# Side-chain replacements in a minibinder against a Paracoccus sulfotransferase-family protein

Our target was a sulfotransferase family 2 domain-containing protein from an unclassified Paracoccus.

Target sequence: MTEKIDVFIHVPKAAGSSIRSLIEANYAEDRSLPVYRPQGVGMSEALEPERTRKLKDCQVVYGHIPTVVHHFTDRPCNYFTFLRDPVERAISEYKFIKHDFPGHPAHEAFASGEVSFGDYCAATTPGEFYYSAVSKATQLLAGVDRVRECDDDMLAAAKKMLAQLGYFGFFHEFDKAIQDCAAALGWSTDGFETRNVSSVKNNDFLASEGATEAELSVLRNTLKQDIALFDFALSLREQRRQL

Starting binder sequence: SELLEELREMLDELKKEAKEFDGEQRDYTAEYISLLQMMVSIAEKDPEMNFEDLMKKMGEKYNMDKKDEEALKSQVILLAKYVEKKKKEREEKN

The predicted pose of the binder on its target:
């Protein structure tokens, strides 16, 4: 039996930086494969230089990646992830691009008002896939490379994958979820300090932006697959607690 | 080549910057580091390559559509400006 690879599916704005810090503390650097992709590069192209060597020897793969690592290796993959309320995640991403990270490629478009909050919510900026709200957790868990849009087939695939994960946790229970994740993966949390916990004042931010309930209603529709996935995840966790 | 040397300097500066970040900025900076590493790898194989030829080669190697190729060019230009600004700020503090 070949040793498993632990594979962290890092959903943006859902505790991933804390998990990355724990990975770096618990796996040797030469047994770790961070996978980050510039815009336009698919998973096949991103993994090709490393597949024949590092996927044979690594213990962990992580990054903003879909559930496709098992297509590039014969080793069993133990996928795990963290989930966040989809509306809160999207608002956090909008705020991050507009205010928190001036080095982001879309920053100037958001900061200048070229892409409004309404445009972001409605996903109406054609051809600029990284400037819109999207059901990101559904896309990543569906294992879709170069994801542009989400649909109900992807939602069904994401639900199936979620039910098979080695572990998934919730951002809204951050401290406990971190400890539960570490227990599930066999990690030490010695010296780990909670960081980047945003028990977010999204309401204050939304008020400062002049956000309307109509825009938030549009956002919920744009994120309907992620909302259904998140509700499914909550139900699945409740069922498992009753066992 | 002059392009290759510039790319390597940008890569080194981003690696320094990434060590200073905590949280989400660090995660996104890793994508930009990956971008520069891919560009360096291509430029090393053809040292006479200019920037336009390098971007075209990136698009061909990674099967990018035209929109993704144009976004990549814009991203590299913005990244170069950002890195130069951070380099100057670091030198002024030292």
């Amino acid at each position: 039996m070949t040793e498993k690879i632990d594979v962290f599916i890092h959903v943006p704005k859902a505790a991933g930086s804390s998990i990355r810090s724990l990975i770096e503390a618990n796996y040797a650097e030469d047994r770790s494969l961070p996978v980050y992709r510039p815009q336009g590069v698919g998973m096949s192209e991103a993994l090709e230089p490393e597949r024949t060597r590092k996927l044979k020897d690594c213990q962990v793969v992580y990054g903003h990646i879909p559930t496709v690592v098992h297509h590039f290796t014969d080793r069993p993959c133990n996928y795990f992830t963290f989930l966040r309320d989809p509306v809160e995640r999207a608002i956090s991403e909008y705020k991050f691009i507009k205010h928190d990270f001036p080095g982001h490629p879309a920053h100037e478009a958001f900061a200048s008002g070229e892409v409004s909050f309404g445009d972001y919510c409605a996903a109406t900026t054609p051809g600029e896939f990284y400037y819109s709200a999207v059901s990101k957790a559904t896309q990543l868990l569906a294992g879709v490379d170069r994801v542009r849009e989400c649909d109900d087939d992807m939602l069904a695939a994401a639900k199936k994958m979620l039910a098979q994960l080695g572990y998934f946790g919730f951002f809204h229970e951050f401290d406990k979820a971190i400890q539960d994740c570490a227990a599930a993966l066999g990690w030490s949390t010695d010296g780990f300090e909670t960081r980047n916990v945003s028990s977010v004042k999204n309401n204050d931010f939304l008020a400062s932006e002049g956000a309307t309930e109509a825009e938030l209603s549009v956002l919920r529709n744009t994120l309907k697959q992620d909302i259904a996935l998140f509700d499914f995840a909550l139900s699945l966790r409740e069922q498992r607690r009753q066992l | 080549s002059e392009l290759l040397e510039e790319l390597r300097e940008m890569l080194d500066e981003l690696k320094k910057e990434a060590k200073e970040f905590d949280g989400e900025q660090r995660d996104y900076t890793a994508e930009y580091i990956s971008l520069l590493q891919m560009m360096v790898s291509i430029a090393e194989k053809d040292p006479e390559m200019n920037f336009e030829d390098l971007m075209k080669k990136m698009g061909e190697k990674y099967n990018m559509d035209k929109k993704d190729e144009e976004a990549l060019k814009s991203q590299v230009i913005l990244l170069a400006k950002y890195v130069e600004k951070k380099k100057k700020e670091r030198e002024e503090k030292n």

Every structure and every change in binding that follows was predicted by computation, and none was measured.

## 1. D27→Q

We began in the binder's second helix, with D27→Q. The aspartate lay against target H10 and formed a salt bridge with target R20.

This variant was predicted to bind far worse, and the starting design remained the parent sequence. The binder could no longer be placed on the target reliably, so we had no new contacts to inspect. Glutamine is longer and uncharged, and losing the pairing with R20 was a plausible cause.

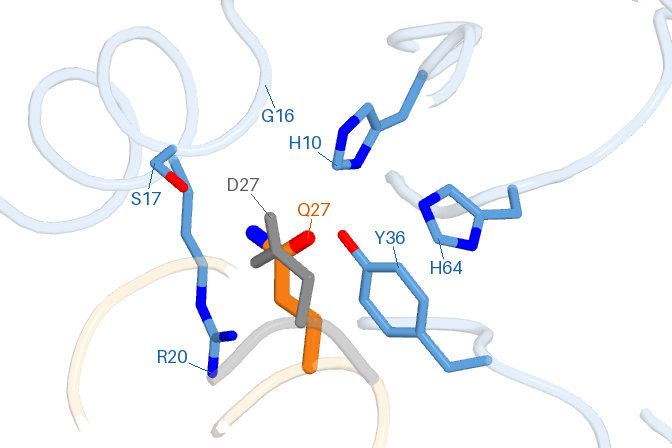
D27→Q, with the old side chain in gray, the new one in orange, and target residues including H10, S17, R20 and Y36 in blue. Only one of the repeated predictions is pictured each time, with dashes for its possible hydrogen bonds; the text counts only contacts that most of the models share.

## 2. A30→E and A71→V

Next came two replacements together, A30→E in helix 2 and A71→V in helix 4. Binder A30 rested on target Y36, while A71 only grazed target Q39.

The modelled interaction got stronger, and both replacements entered the parent sequence. E30 formed a salt bridge with target R20, whereas V71 just brushed target Q39, G127 and E128. The new charge pair looked the likelier contributor, although this variant could not separate the two.

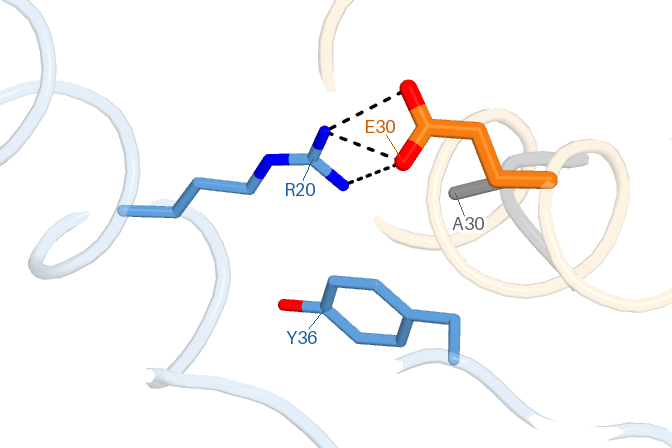
A30→E beside target R20 and Y36.

## 3. E30→R

What would reversing that charge do? E30→R put an arginine where the binder's glutamate had paired with target R20.

The variant was inferior by the score, so E30 stayed. The arginine bridged to target E24 and leaned on target Y36, but it also brought a positive charge close to R20. Nearby, the backbone of binder D22 and G23 gained hydrogen bonds to R20, and binder F21 left target F101. Trading attraction for repulsion at R20 probably outweighed the gains.

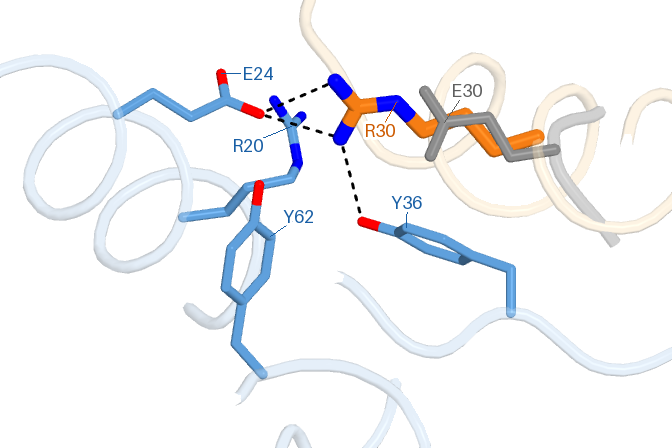
E30→R with target R20, E24 and Y36.

## 4. E30→V and L78→F

This variant combined E30→V with L78→F. Binder E30 held the salt bridge to target R20, and L78, in helix 4, lay against target P105 and F129.

Predicted binding fell sharply, and neither replacement was kept. V30 touched target Y36 but had no charge to offer R20. F78 sat against target G103, H104 and P105, while binder Y32 and Q75 both lost contact with that proline. The missing salt bridge, crowding by the larger ring, or both could have been responsible.

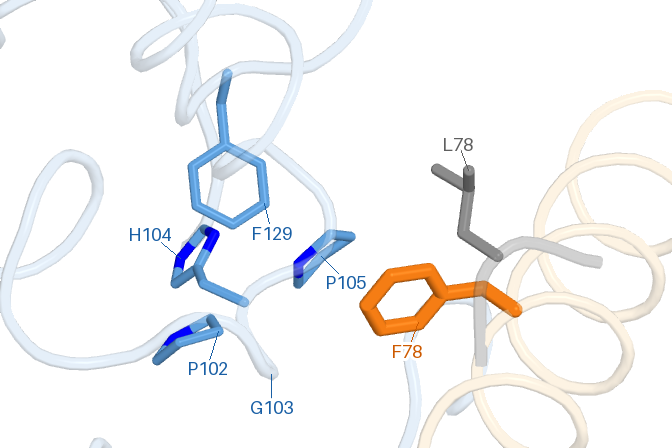
L78→F among target G103, H104, P105 and F129.

## 5. L78→R

Position 78 then changed alone. L78→R placed a long, charged side chain where leucine had met target P105 and F129.

The modelled interaction was essentially unchanged, and the parent sequence kept its leucine. R78 made a salt bridge with target E128, which may have roughly repaid the nonpolar contacts it gave up.

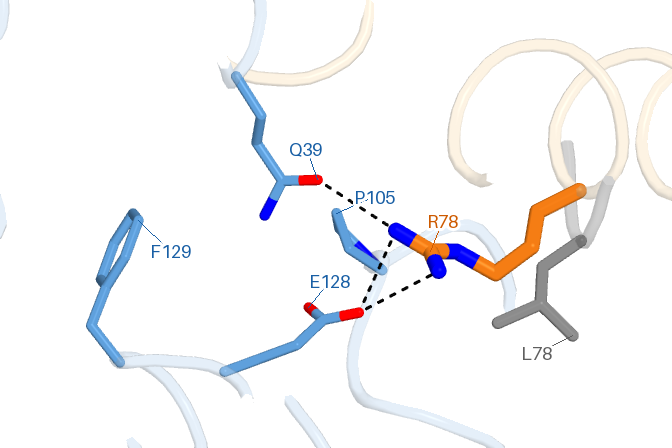
L78→R near target P105, E128 and F129.

## 6. Y28→F and E30→A

Here Y28→F removed the hydroxyl from a binder tyrosine nestled against target H64, F96 and F101, and E30→A took away one acidic partner of target R20.

The variant was predicted to bind worse and was set aside. F28 contacted target F101 and H104, and A30 returned to target Y36. Binder E24 also lost its salt bridge to target K13, and hydrogen bonds to target S17 disappeared. The result fitted a preference for glutamate at position 30, but the hydroxyl's share remained unknown.

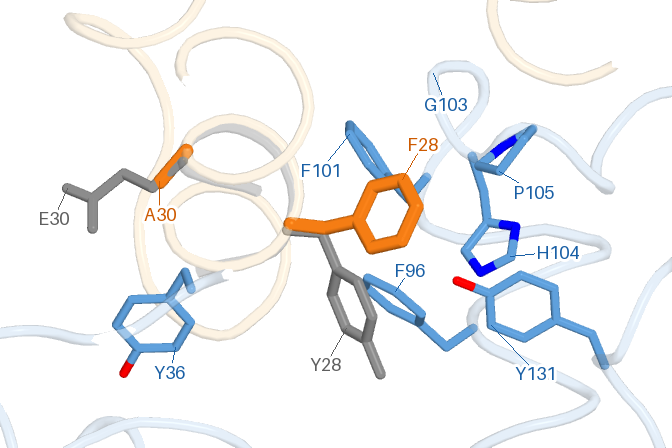
Y28→F and E30→A with target Y36, F96, F101 and H104.

## 7. Q25→V and M38→I

Two branched side chains entered helix 2 with Q25→V and M38→I. Binder Q25 lay across target F96 and F101, and M38 reached target P38 and V41.

The modelled interaction got much weaker, leaving the parent sequence as it was. V25 still met both phenylalanines, but I38 scarcely reached V41, and binder F21 and D68 lost their packing on target F101 and G40, respectively. Valine and isoleucine branch next to the backbone and have less reach than the residues they replaced, so either might have fitted poorly.

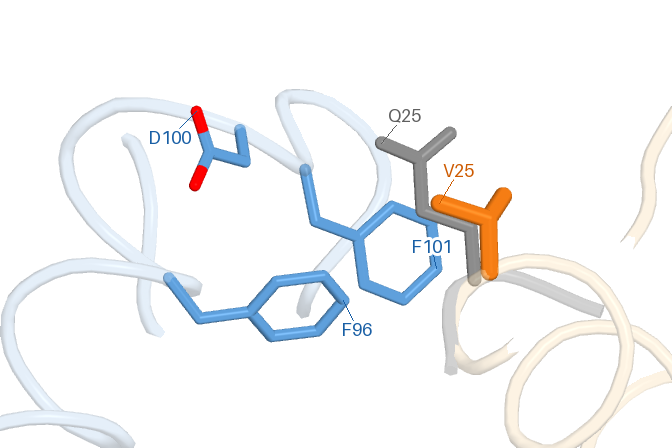
Q25→V against target F96, D100 and F101.

## 8. R26→K

R26→K exchanged one positive side chain for another. The binder's arginine formed a salt bridge with target E24 and lay against target R20, despite their like charges.

The lysine variant was inferior by the score, and R26 stayed. K26 made the same kinds of contact with the same partners, so the contacts did not explain the difference. One possibility was that arginine's flat group, with its spread-out charge, tolerated a neighbouring arginine better.

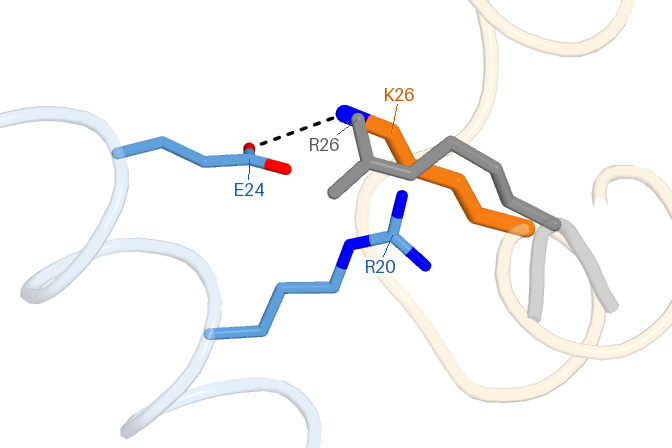
R26→K beside target R20 and E24.

## 9. E30→K

We returned to binder position 30 with E30→K, replacing the glutamate that paired with target R20.

This variant was predicted to bind far worse and was dropped. Like arginine before it, lysine bridged to target E24 and touched target Y36. New hydrogen bonds also joined binder G23 to target R20 and binder D27 to Y36. Together, the two single replacements suggested that this position needed to complement R20, and that a salt bridge to E24 was no substitute.

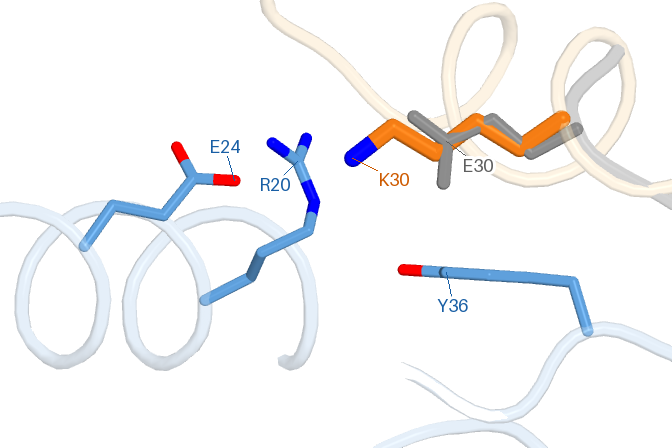
E30→K with target R20, E24 and Y36.

## 10. Q25→F and Y62→F

Two phenylalanines arrived through Q25→F and Y62→F. Binder Q25 contacted target F96 and F101, while binder Y62, in helix 3, rested on target V41 and E45.

By the score the pair was greatly inferior, and neither was carried forward. F25 retained both aromatic neighbours and added target D100, and F62 kept the tyrosine's partners. Nothing in these contacts accounted for so large a drop. A bulky ring beside D100 or the missing hydroxyl at position 62 might have been costly.

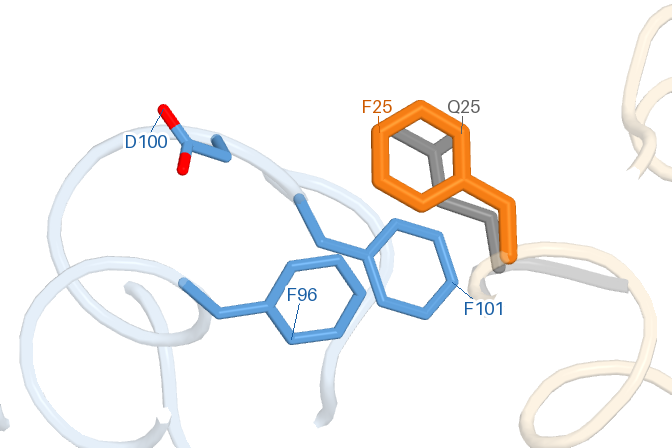
Q25→F against target F96, D100 and F101.

## 11. Q25→E

Q25→E kept nearly the same shape but added a negative charge to the binder residue lying on target F96 and F101.

The variant was predicted to bind better and became the parent sequence. E25 stayed on both rings, with no salt bridge of its own. Elsewhere, binder D68 gained a hydrogen bond to target Q39, and binder Y28 lost contact with F101. These shifts gave no clear explanation, though glutamate may have preserved the fit while adding a longer-range attraction to target K13.

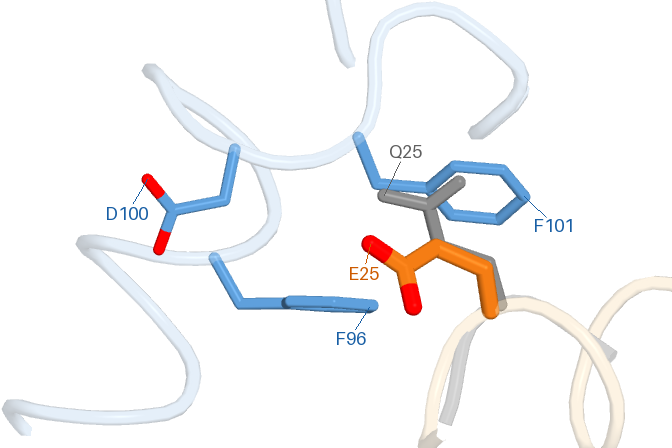
Q25→E alongside target F96, D100 and F101.

## 12. K67→Q and Q75→N

Over in helix 4, K67→Q came with Q75→N. Binder K67 had no lasting contact with the target, and Q75 touched target P105.

Predicted binding stayed about level, so the parent sequence was retained. Q67 reached target R148, and N75 added a hydrogen bond to target Y131 while staying on P105. The extra contacts may have been worth little, since polar groups give up water to make them, or the two replacements may have offset each other.

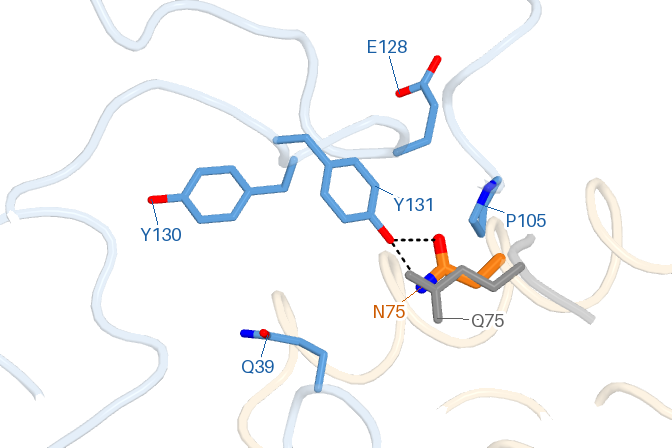
Q75→N near target P105, Y130 and Y131.

## 13. E31→Q

E31→Q neutralized a glutamate in the binder's second helix. It had lain against target Y36 and R37 and formed a hydrogen bond with target H64.

The modelled interaction got weaker, and E31 stayed. Glutamine preserved the packing but lost the bond to H64. Hydrogen bonds from binder E24 and D27 to target S17 also went, although binder N63 gained one to target E45. The carboxylate probably made a better partner for the histidine, and its charge may have suited the neighbouring R37.

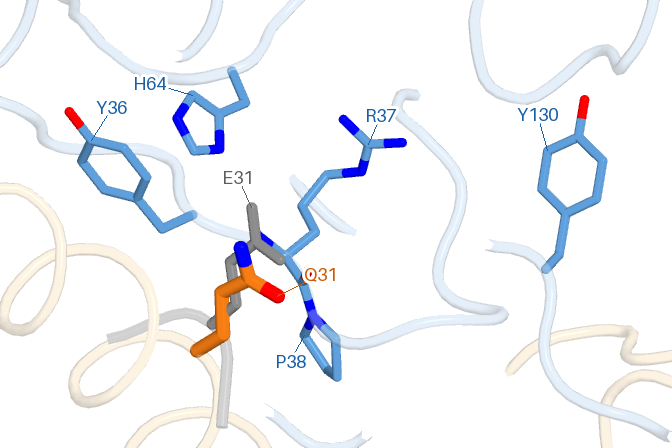
E31→Q among target Y36, R37 and H64.

## 14. R26→A and S34→T

This variant joined R26→A to S34→T. Binder R26 lay along target R20 and paired with target E24, while S34 only skimmed target Y36, R37 and P38.

It was predicted to bind much worse and was not kept. T34 settled against P38, but A26 lost the salt bridge and hardly reached R20. Hydrogen bonds to target S17 and Q39 vanished too. Given the earlier lysine result, removing the arginine was a reasonable suspect, though threonine could have contributed.

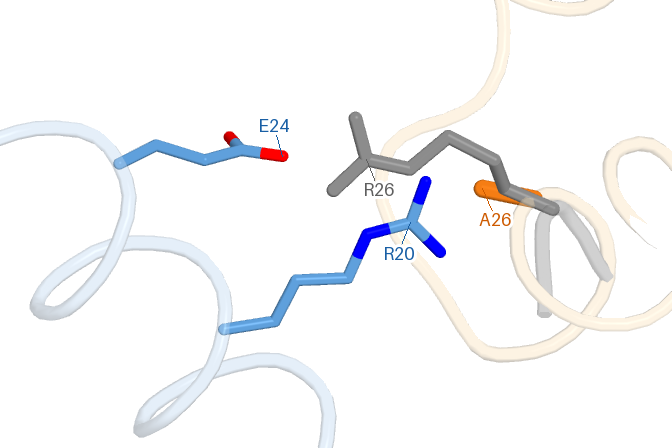
R26→A beside target R20 and E24.

## 15. R26→A and E31→W

R26→A appeared again, now with E31→W. The binder's arginine had engaged target R20 and E24, and its glutamate had touched target Y36 and R37 while bonding to target H64.

The variant was far inferior by the score, and the parent sequence stood. No dependable arrangement of the complex emerged. We could only infer that removing two polar anchors while introducing a large indole ring was more than this face of the helix could accommodate.

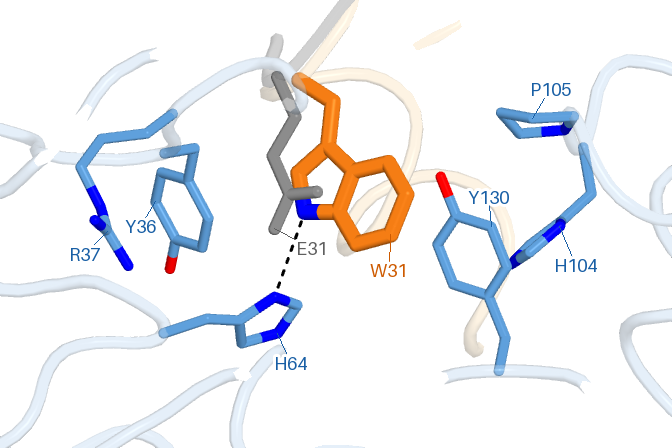
E31→W with target Y36, R37, H64 and Y130.

## 16. E25→D

E25→D kept the charge but shortened the side chain by one carbon. In the parent sequence, binder E25 stretched across target F96 and F101.

The modelled interaction got far weaker, so glutamate stayed. D25 kept F96 and gained a salt bridge to target K13, but it left F101 and sat near the negative charge of target D100. Binder E24 also came off F96, and binder R26 off target R20. New hydrogen bonds appeared elsewhere, yet lost packing and repulsion seemed to count for more.

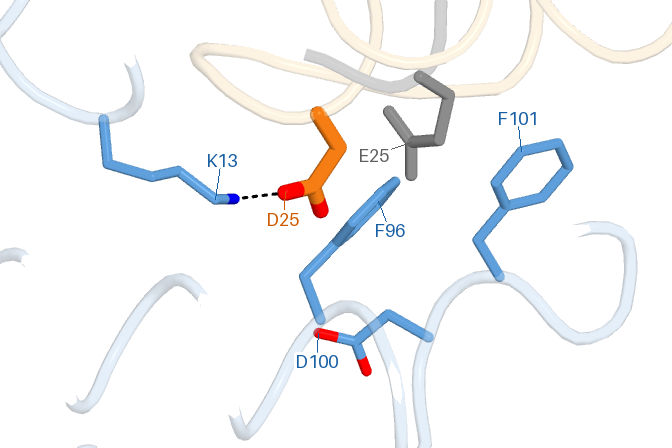
E25→D among target K13, F96, D100 and F101.

## 17. M64→L

M64→L changed the loop between the binder's third and fourth helices, where methionine rested on target G40.

This variant was superior by the score and became the parent sequence. L64 contacted target V41 as well as G40, and binder L72 came to lie against target P38. The more compact, less flexible leucine probably fitted this nonpolar stretch of target loop more snugly.

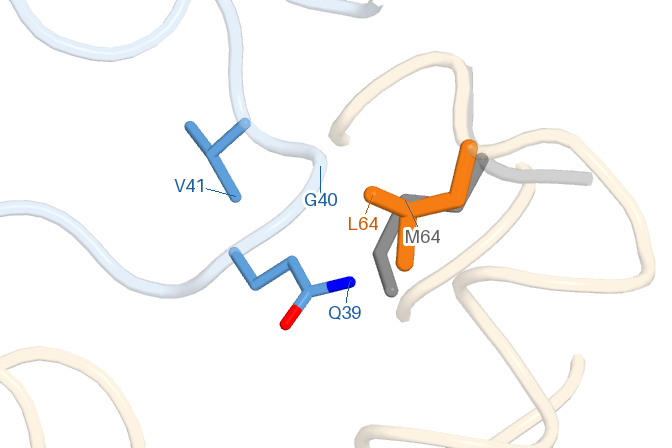
M64→L beside target Q39, G40 and V41.

## The resulting design and what the predictions favored

The best design carried Q25→E, A30→E, M64→L and A71→V. It was predicted to bind far better than the start, and its interface was modelled with confidence.

Final binder sequence: SELLEELREMLDELKKEAKEFDGEERDYTEEYISLLQMMVSIAEKDPEMNFEDLMKKMGEKYNLDKKDEEVLKSQVILLAKYVEKKKKEREEKN

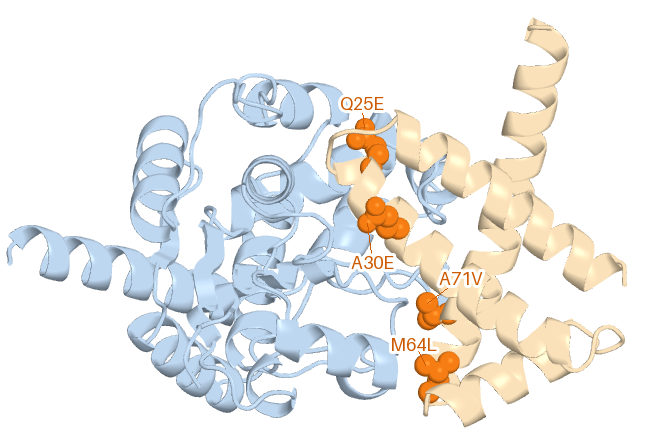
The whole final complex, with the target in pale blue, the binder in pale orange, and side chains that differ from the start as orange spheres.

So what did this target want from a binder? The predictions favored a largely acidic helix 2, with D27 and E30 pairing with target R20 and E31 bonding to target H64. Position 26 was the exception, where an arginine bridging to target E24 did better than lysine. At position 25, glutamate was the best residue tried, apparently combining a useful charge with enough length to span target F96 and F101.

Around these positions, binder F21, Y28 and Y32 covered the target's aromatic patch, while binder L35, M38, L64 and L72 lay along the target loop from P38 to V41. Of those, only position 64 was tested alone, and it favored leucine over methionine. Helix 4 appeared more tolerant, accepting arginine at position 78, and the contribution of V71 was never isolated.

The predictions argued against a positive charge at binder position 30, a neutral amide at 27 or 31, and a shorter acid at 25. Variants with new aromatic rings at 25, 31 or 78 also fared badly, though always alongside a second replacement. New salt bridges and hydrogen bonds were no guarantee of better predicted binding, especially when they came at the cost of the pairing with target R20 or the packing on target F96 and F101.